Substitutions in an antibody Fv against a BLUF domain protein

The target is a BLUF domain-containing protein from Flavobacteriaceae.

Target sequence, whose residues are written without a prefix: MKCVLYISKALKSFRTDDLKHLSTTSTINNQKKGISGYLYFENNCFLQYMEGEANIIDEMVDKISHDERHELLALIEKKDLTKRRFPDWGMKNIAELMFNNSTIETTIIQTMSIFGENHLNISKNTQDELFKLMDDLAKVSQKA

Starting Fv, with heavy (H:) and light (L:) chains each numbered sequentially: VH: EVQLVQSGAEVKKPGASVKVSCKASGYNVEFSFMHWVRQAPGQGLEWMGRIHFFGGRTNYAQKFQGRVTMTRDTSISTAYMELSRLRSDDTAVYYCARITKDYWGQGTLVTVSS VL: QSVLTQPPSVSEAPRQRVTISCSGSSSKMEDMDVHWYQQLPGKAPKLLIYYDDERPAGVSDRFSGSKSGTSASLAISGLQSEDEADYYCAAVDHDLYTVVFGGGTKLTVL

Predicted starting complex, target first:
Amino acid sequence: MKCVLYISKALKSFRTDDLKHLSTTSTINNQKKGISGYLYFENNCFLQYMEGEANIIDEMVDKISHDERHELLALIEKKDLTKRRFPDWGMKNIAELMFNNSTIETTIIQTMSIFGENHLNISKNTQDELFKLMDDLAKVSQKA
Amino acid sequence: EVQLVQSGAEVKKPGASVKVSCKASGYNVEFSFMHWVRQAPGQGLEWMGRIHFFGGRTNYAQKFQGRVTMTRDTSISTAYMELSRLRSDDTAVYYCARITKDYWGQGTLVTVSS
Amino acid sequence: QSVLTQPPSVSEAPRQRVTISCSGSSSKMEDMDVHWYQQLPGKAPKLLIYYDDERPAGVSDRFSGSKSGTSASLAISGLQSEDEADYYCAAVDHDLYTVVFGGGTKLTVL
Repeated sequence: MKCVLYISKALKSFRTDDLKHLSTTSTINNQKKGISGYLYFENNCFLQYMEGEANIIDEMVDKISHDERHELLALIEKKDLTKRRFPDWGMKNIAELMFNNSTIETTIIQTMSIFGENHLNISKNTQDELFKLMDDLAKVSQKA
Repeated sequence: EVQLVQSGAEVKKPGASVKVSCKASGYNVEFSFMHWVRQAPGQGLEWMGRIHFFGGRTNYAQKFQGRVTMTRDTSISTAYMELSRLRSDDTAVYYCARITKDYWGQGTLVTVSS
Repeated sequence: QSVLTQPPSVSEAPRQRVTISCSGSSSKMEDMDVHWYQQLPGKAPKLLIYYDDERPAGVSDRFSGSKSGTSASLAISGLQSEDEADYYCAAVDHDLYTVVFGGGTKLTVL
């Protein structure tokens, strides 16, 4: 299995209703493809994590990256994933997360945005730290 | 400040090929797209295709499929467009552009004459 | 594959309002995003409107866009002599990842 974590800036305006529709549609489609993950939206920025079979994840990254309605800022990936972080989720409702105070998602977005906006490569160690934050996020999300 | 700087004007004979370069500066090209648009003298804008710097995948207008090849070199922030089997009606100014941003190259005149 | 039809030319007096149309030949236009570009003589095109009706930073609010059905429109209010230019619509197909430009409209301010 493989996982990917990316942030992107929405170039098109998104309202709360648009975000709820996106979340519902993504959850249904991802479950059919064996994709699990996490979707978060704050300050016109998407944070998305996806995990699943490597070829399916590669196809999804290709499709999402070809969509010029948003601009990727940074993307990291990890091969050889042995255990899912979000085994029971396809793609969760991001409207619920918009109304919650979330330090973990904000930290991930701020960190990856600094590297993307300043044209800096994200080091292996920093990528490992970001994926550890995804581990923490998965634990917190299970208790909810 | 974002800049797209293209290679200089070229004169070609029918049947030849031309390769135009577009060097980007002032932003991170890694996940960006580069579009190529041409304009024949006195004519409108015509989309040729796009390339995604991440992975190098391309989408071409049907009219140019089989004659156009778009490539990029991320390490020098440069995109390339190559058009083969040139005809006189390929005489045009060729632009590189980020079509959803206000960034267009200065244009490259390619003249195809015998 | 879609053809975008624009009037070849429009003209209007200073300080007046003009509308430039961009008509698609198929209902797929409803699912496409329309962008508008201004081209001054001898210059590269400049983005005026993107995503049907959104205005990029630095573009005057005299320019506005709309889309309905198979047609899109660019409106320019308070016409000035520096608005004399060619104007192009472009439609983006998000399924095919292709772009089509309209034929262009020459605006004259008389």

All structures and binding effects described here come from computation, not measurement.

1. The mutant L:Y51->D replaces a CDR-L2 tyrosine that rests against target L11 and R69 and hydrogen-bonds to the backbone of E68. Assessed against the target, it shows a predicted loss in affinity, and the starting design is kept. The mutant cannot be placed reliably on the target, so its contacts are unknown. Aspartate probably suffers both from lacking the ring and from bringing negative charge near E68.

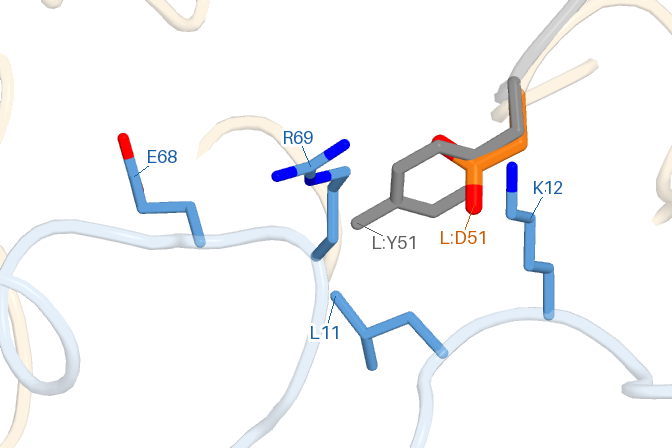
L:Y51->D beside target L11, K12, E68 and R69, with the old side chain in gray, the new one in orange and target residues in blue. Dashes in these pictures mark polar contacts in a single prediction; the text goes by what most predictions agree on, which may be fewer bonds.

2. In H:H52->L/H:K101->V, the outgoing histidine touches target S65 and the lysine forms a salt bridge with E71. Computationally, this mutant binds more favorably than the starting design and becomes the best design so far. H:L52 lies against both S65 and H66, while H:V101 gives up the salt bridge and only grazes L11. Elsewhere, H:N28 gains a hydrogen bond to H119, and L:E54 settles against S13. Leucine may cover the end of the target helix better, although the effects of the two substitutions cannot be separated.

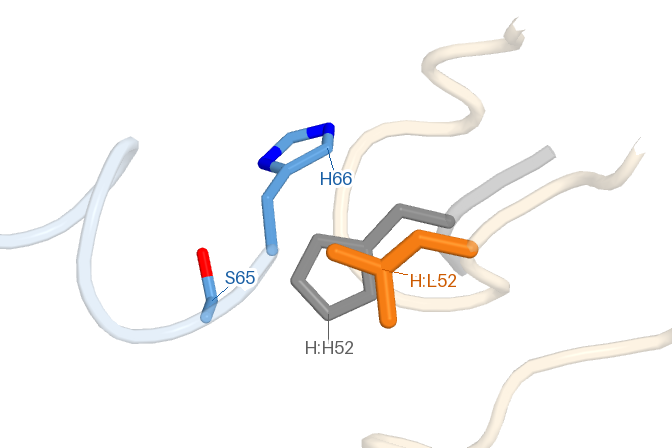
H:H52->L beside target S65 and H66.

3. H:F33->I/H:T100->S changes a phenylalanine lying against target H66 and E68 and a threonine that brushes L11. The predicted grip on the target tightens, and both substitutions are carried forward. H:I33 keeps the partners of the phenylalanine, and H:S100 lightly touches E68. The contacts change too little to explain the gain, though smaller side chains may fit more easily around E68.

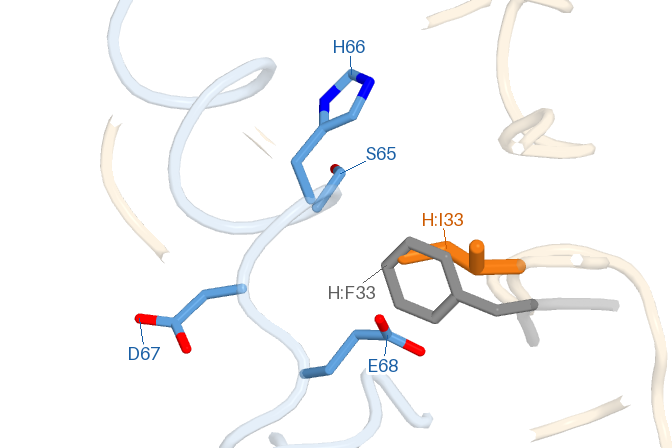
H:F33->I beside target S65, H66, D67 and E68.

4. H:F31->S/H:N59->H replaces a CDR-H1 phenylalanine that covers target L72, L73, A74 and L75, along with an asparagine at the edge of H66. Modelled binding is far weaker than that of the best design so far, and neither change is kept. H:H59 makes fuller contact with H66, but H:S31 scarcely reaches L72. The likely cost is the loss of packing against a hydrophobic strand, which a small polar side chain cannot cover.

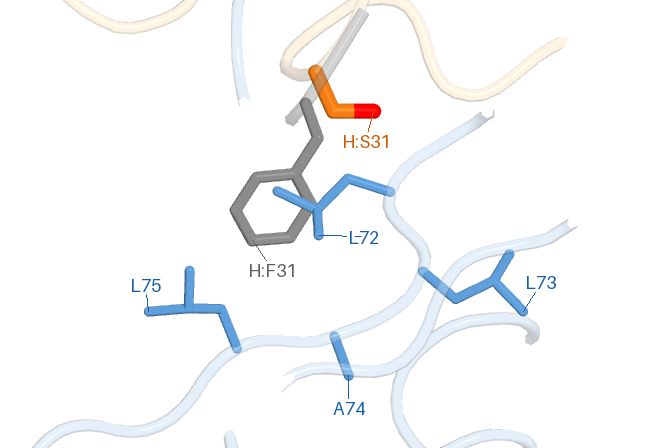
H:F31->S beside target L72, L73, A74 and L75.

5. H:F31->V changes only the ring that spans target L72 to L75. Binding is predicted to deteriorate, so phenylalanine stays. Valine reaches L72 alone. Nearby, H:N28 shifts its packing from H119 to L73, and the backbone of H:Y27 gains a hydrogen bond to H119. Hydrophobic character is apparently not enough here: the side chain also needs the breadth to lie along the strand.

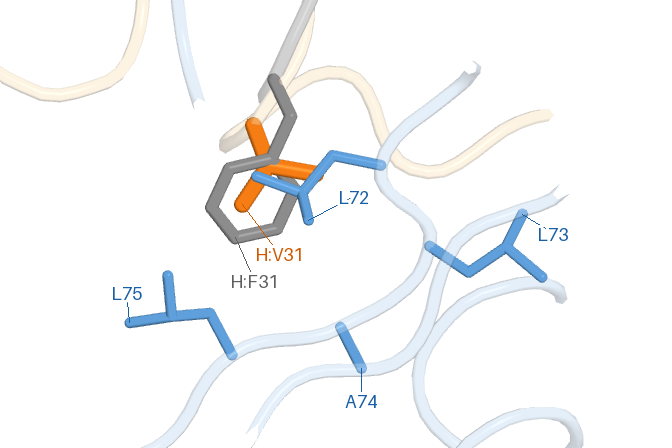
H:F31->V beside target residues L72 to L75.

6. In H:R50->Y/L:H94->Q, the original arginine forms a salt bridge with target E68, leans on H66 and hydrogen-bonds to its backbone, while the histidine touches R69. The computed result is a large loss in affinity, and the mutant is discarded. No dependable model of its complex emerges. Losing the positive charge beside E68 is a plausible cause, but the light-chain substitution may contribute.

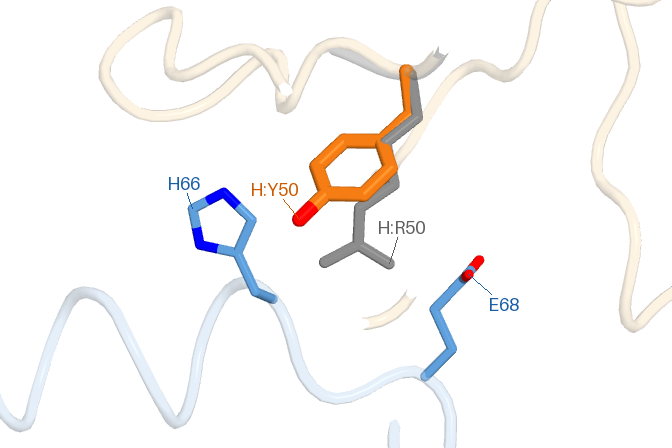
H:R50->Y beside target H66 and E68, with the mutant superimposed on the earlier design's pose.

7. H:V101->I adds one carbon to a CDR-H3 valine that now sits against target L11. In the calculation, the mutant binds comparably to the best design so far, and valine is retained. Isoleucine touches the same leucine, which suggests that the extra carbon is tolerated but finds nothing more to bury.

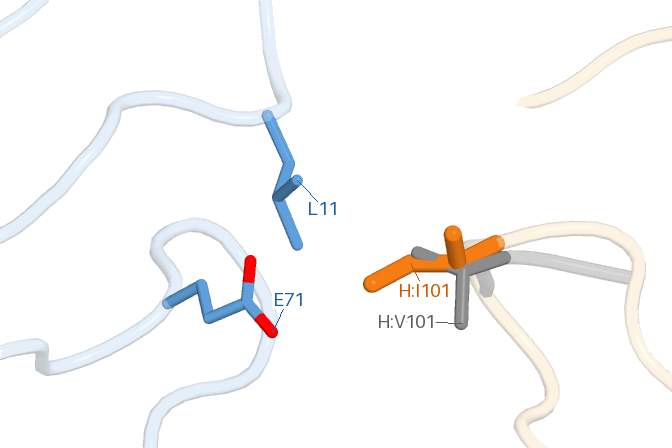
H:V101->I beside target L11 and E71.

8. H:Y27->N/H:R98->Y replaces a tyrosine that skims target H119 and an arginine that forms a salt bridge with E71. The modelled grip loosens, and both changes are dropped. H:N27 contacts E117 and makes hydrogen bonds with the E117 backbone and H119, but H:Y98 has no lasting contact with the target. Packing is also lost between H:N28 and H119 and between L:E54 and K12. These losses, especially the salt bridge, probably outweigh the new polar contacts.

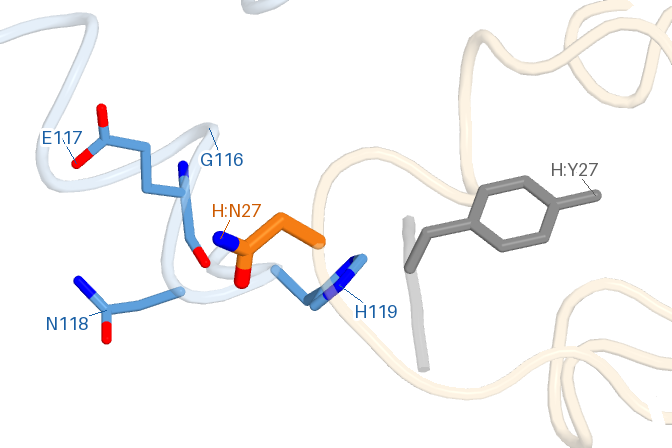
H:Y27->N beside target G116, E117, N118 and H119.

9. H:D102->G removes a CDR-H3 aspartate that makes no persistent contact with the target. Binding is expected to improve, and this mutant becomes the best design so far. Glycine has no persistent contact either, but H:S100 gains a hydrogen bond to E68. The effect therefore seems indirect. Glycine may let the loop adjust, and removing a negative charge may ease the approach to target E68 and E71.

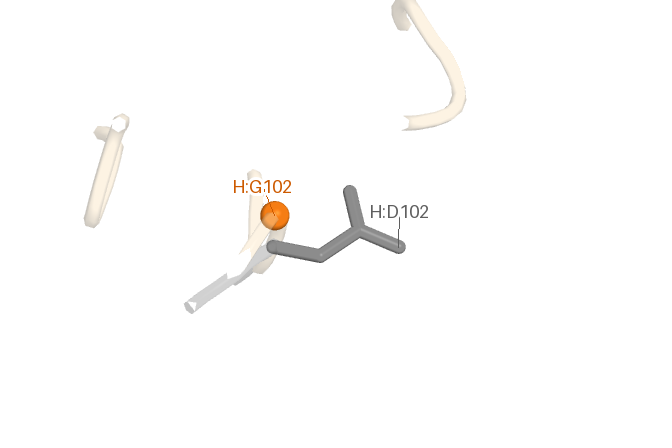
H:D102->G, with no target residue near enough to be drawn.

10. H:L52->I/H:V101->F alters the leucine against target S65 and H66 and the valine against L11. Predicted binding is much weaker than that of the best design so far, which stands. H:I52 keeps the same partners, and H:F101 touches E71 as well as L11, but the hydrogen bond from H:S100 to E68 disappears. A bulky ring may displace CDR-H3, although a cost from the different branching of isoleucine cannot be excluded.

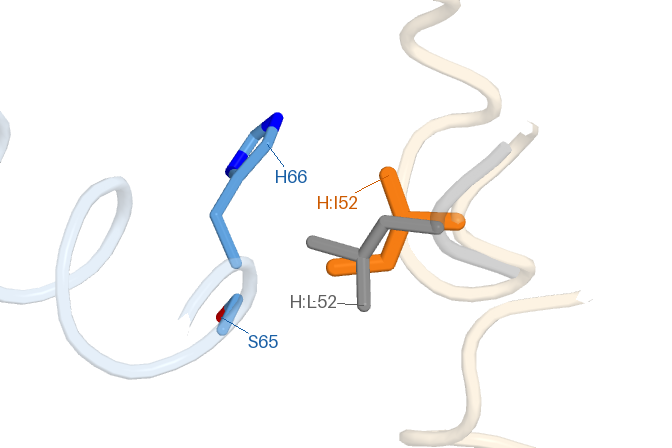
H:L52->I beside target S65 and H66.

11. H:F31->N/H:R50->V replaces the ring on target L72 to L75 and the arginine that engages H66 and E68. Evaluated against the target, the mutant shows a large predicted loss in affinity and is set aside. Its position on the target is too uncertain for contacts to be assigned. Presumably asparagine covers the strand poorly and valine offers E68 no counter-charge, but the share of each is unknown.

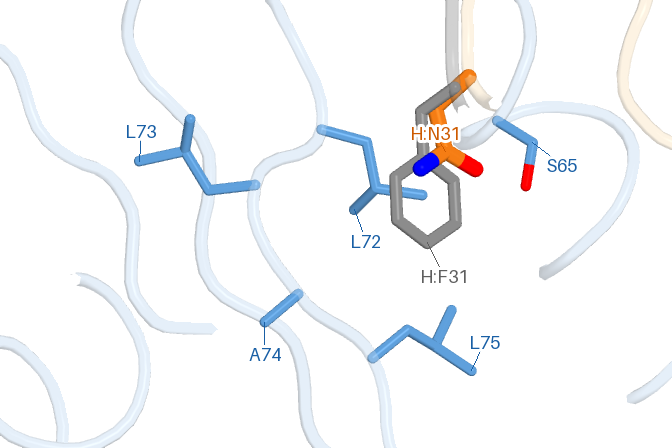
H:F31->N beside target S65 and L72 to L75.

12. In H:S100->R/L:Y97->Q, the outgoing serine hydrogen-bonds to target E68 and the tyrosine rests on H66. Computationally, the mutant binds far less favorably than the best design so far and is not kept. H:R100 forms salt bridges with E68 and E71, and L:D33 forms one with K12. However, H:R50 loses its salt bridge to E68 and its bond to the H66 backbone. The new arginine seems to disturb an existing network, and glutamine, though still touching H66, may add to the cost.

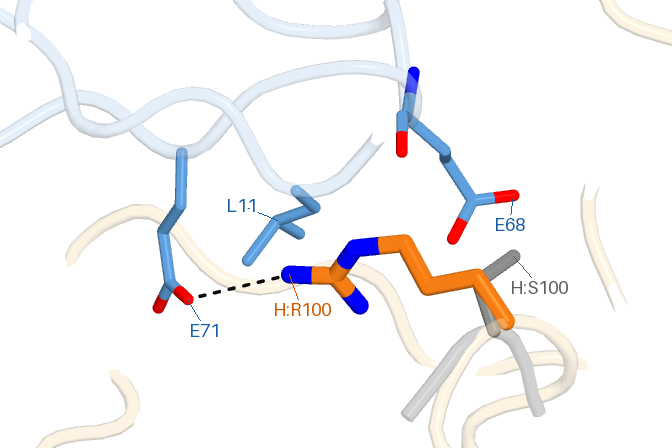
H:S100->R beside target L11, E68 and E71.

13. H:S100->Y/L:V92->I changes the serine bonded to target E68 and a valine that just reaches the same glutamate. The computed grip loosens sharply, and neither substitution is retained. H:Y100 presses against L11, E68 and R69 without the serine's hydrogen bond, while L:I92 makes no stable contact. L:Y51 also loses its bond to the E68 backbone. Although hydrogen bonds appear elsewhere, the new ring probably crowds this target loop.

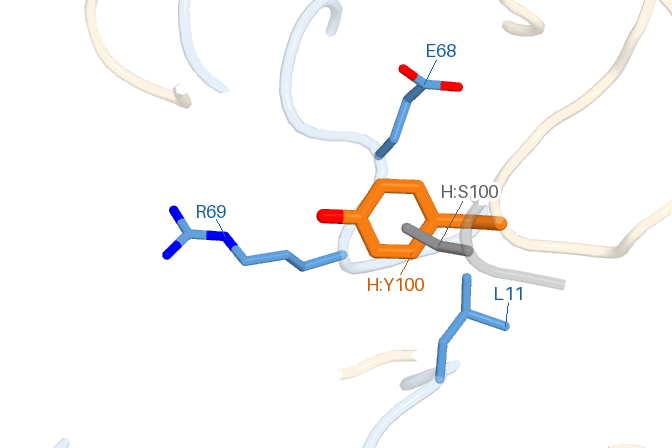
H:S100->Y beside target L11, E68 and R69.

14. H:S100->R, now on its own, replaces the serine that hydrogen-bonds to target E68. Its modelled binding is far weaker than that of the best design so far, so serine stays. The arginine forms a salt bridge with E68 and touches L11, while H:V101 loses its contact with L11. This substitution thus suffices for a large predicted loss, even when H:R50 keeps its salt bridge. The site appears too tight for a long side chain, however suitable its charge.

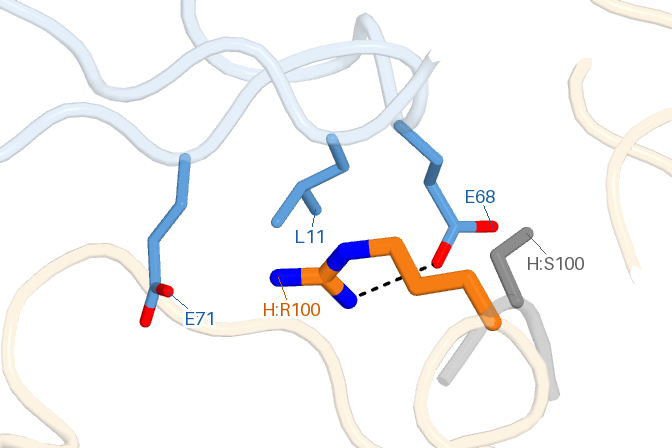
The single substitution H:S100->R beside target L11, E68 and E71.

15. H:N28->Y replaces a CDR-H1 asparagine that hydrogen-bonds to the backbone of target G116 and lies against H119. Binding is predicted to deteriorate, and asparagine is kept. Tyrosine touches L73, G116 and H119 but lacks the hydrogen bond. The broader contact apparently does not repay the loss of a well-placed polar group.

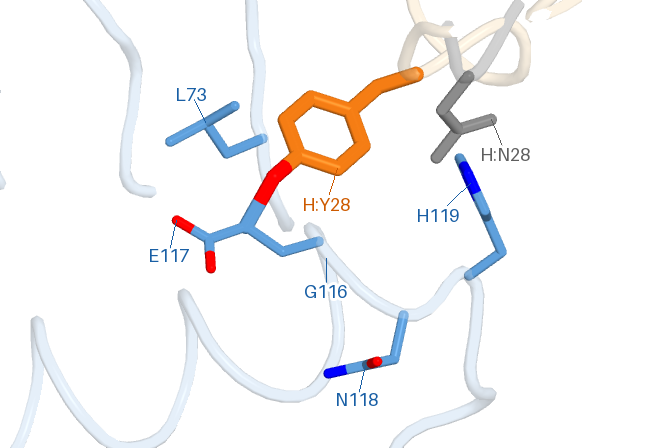
H:N28->Y beside target L73 and G116 to H119.

The best design overall is mutant 9, which carries H:F33->I/H:H52->L/H:T100->S/H:K101->V/H:D102->G. It is predicted to bind far better than the starting design, and its interface is modelled with confidence.

Final sequence: VH: EVQLVQSGAEVKKPGASVKVSCKASGYNVEFSIMHWVRQAPGQGLEWMGRILFFGGRTNYAQKFQGRVTMTRDTSISTAYMELSRLRSDDTAVYYCARISVGYWGQGTLVTVSS VL: QSVLTQPPSVSEAPRQRVTISCSGSSSKMEDMDVHWYQQLPGKAPKLLIYYDDERPAGVSDRFSGSKSGTSASLAISGLQSEDEADYYCAAVDHDLYTVVFGGGTKLTVL

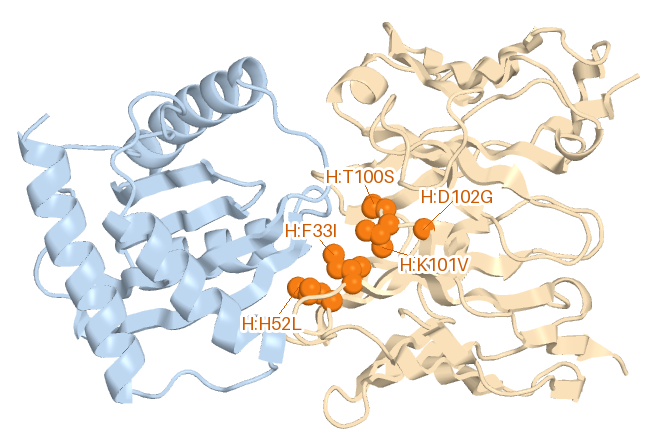
The whole final complex, with the target in pale blue, the binder in pale orange and the side chains that differ from the start as orange spheres.

Against this target, the predictions favor a broad hydrophobic side chain, as in H:F31, over the strand from L72 to L75. They also favor a close polar network around E68, with positive charge from H:R50 and hydrogen bonds from H:H35 and the small H:S100. The aromatic L:Y51 bonds to the E68 backbone while covering L11, K12 and R69.

Around this core, the preferred design places medium-sized aliphatic residues: H:I33 and H:L52 by H66, and valine or isoleucine at H:101 against L11. Glycine is favored over aspartate at H:102. H:R57 and H:R98 pair with D62 and E71, H:N28 and L:E54 hydrogen-bond to G116 and S13, and L:H94 and L:Y97 rest on R69 and H66, although among these outer residues only H:N28 is tested alone.

The predictions argue against shrinking H:F31, making L:51 acidic, or putting bulky residues at H:100 or H:28. On the less direct evidence of paired substitutions, they also disfavor removing H:R50 or H:R98 and placing a ring at H:101. Extra contacts, even salt bridges, are unlikely to help if they crowd the network around E68.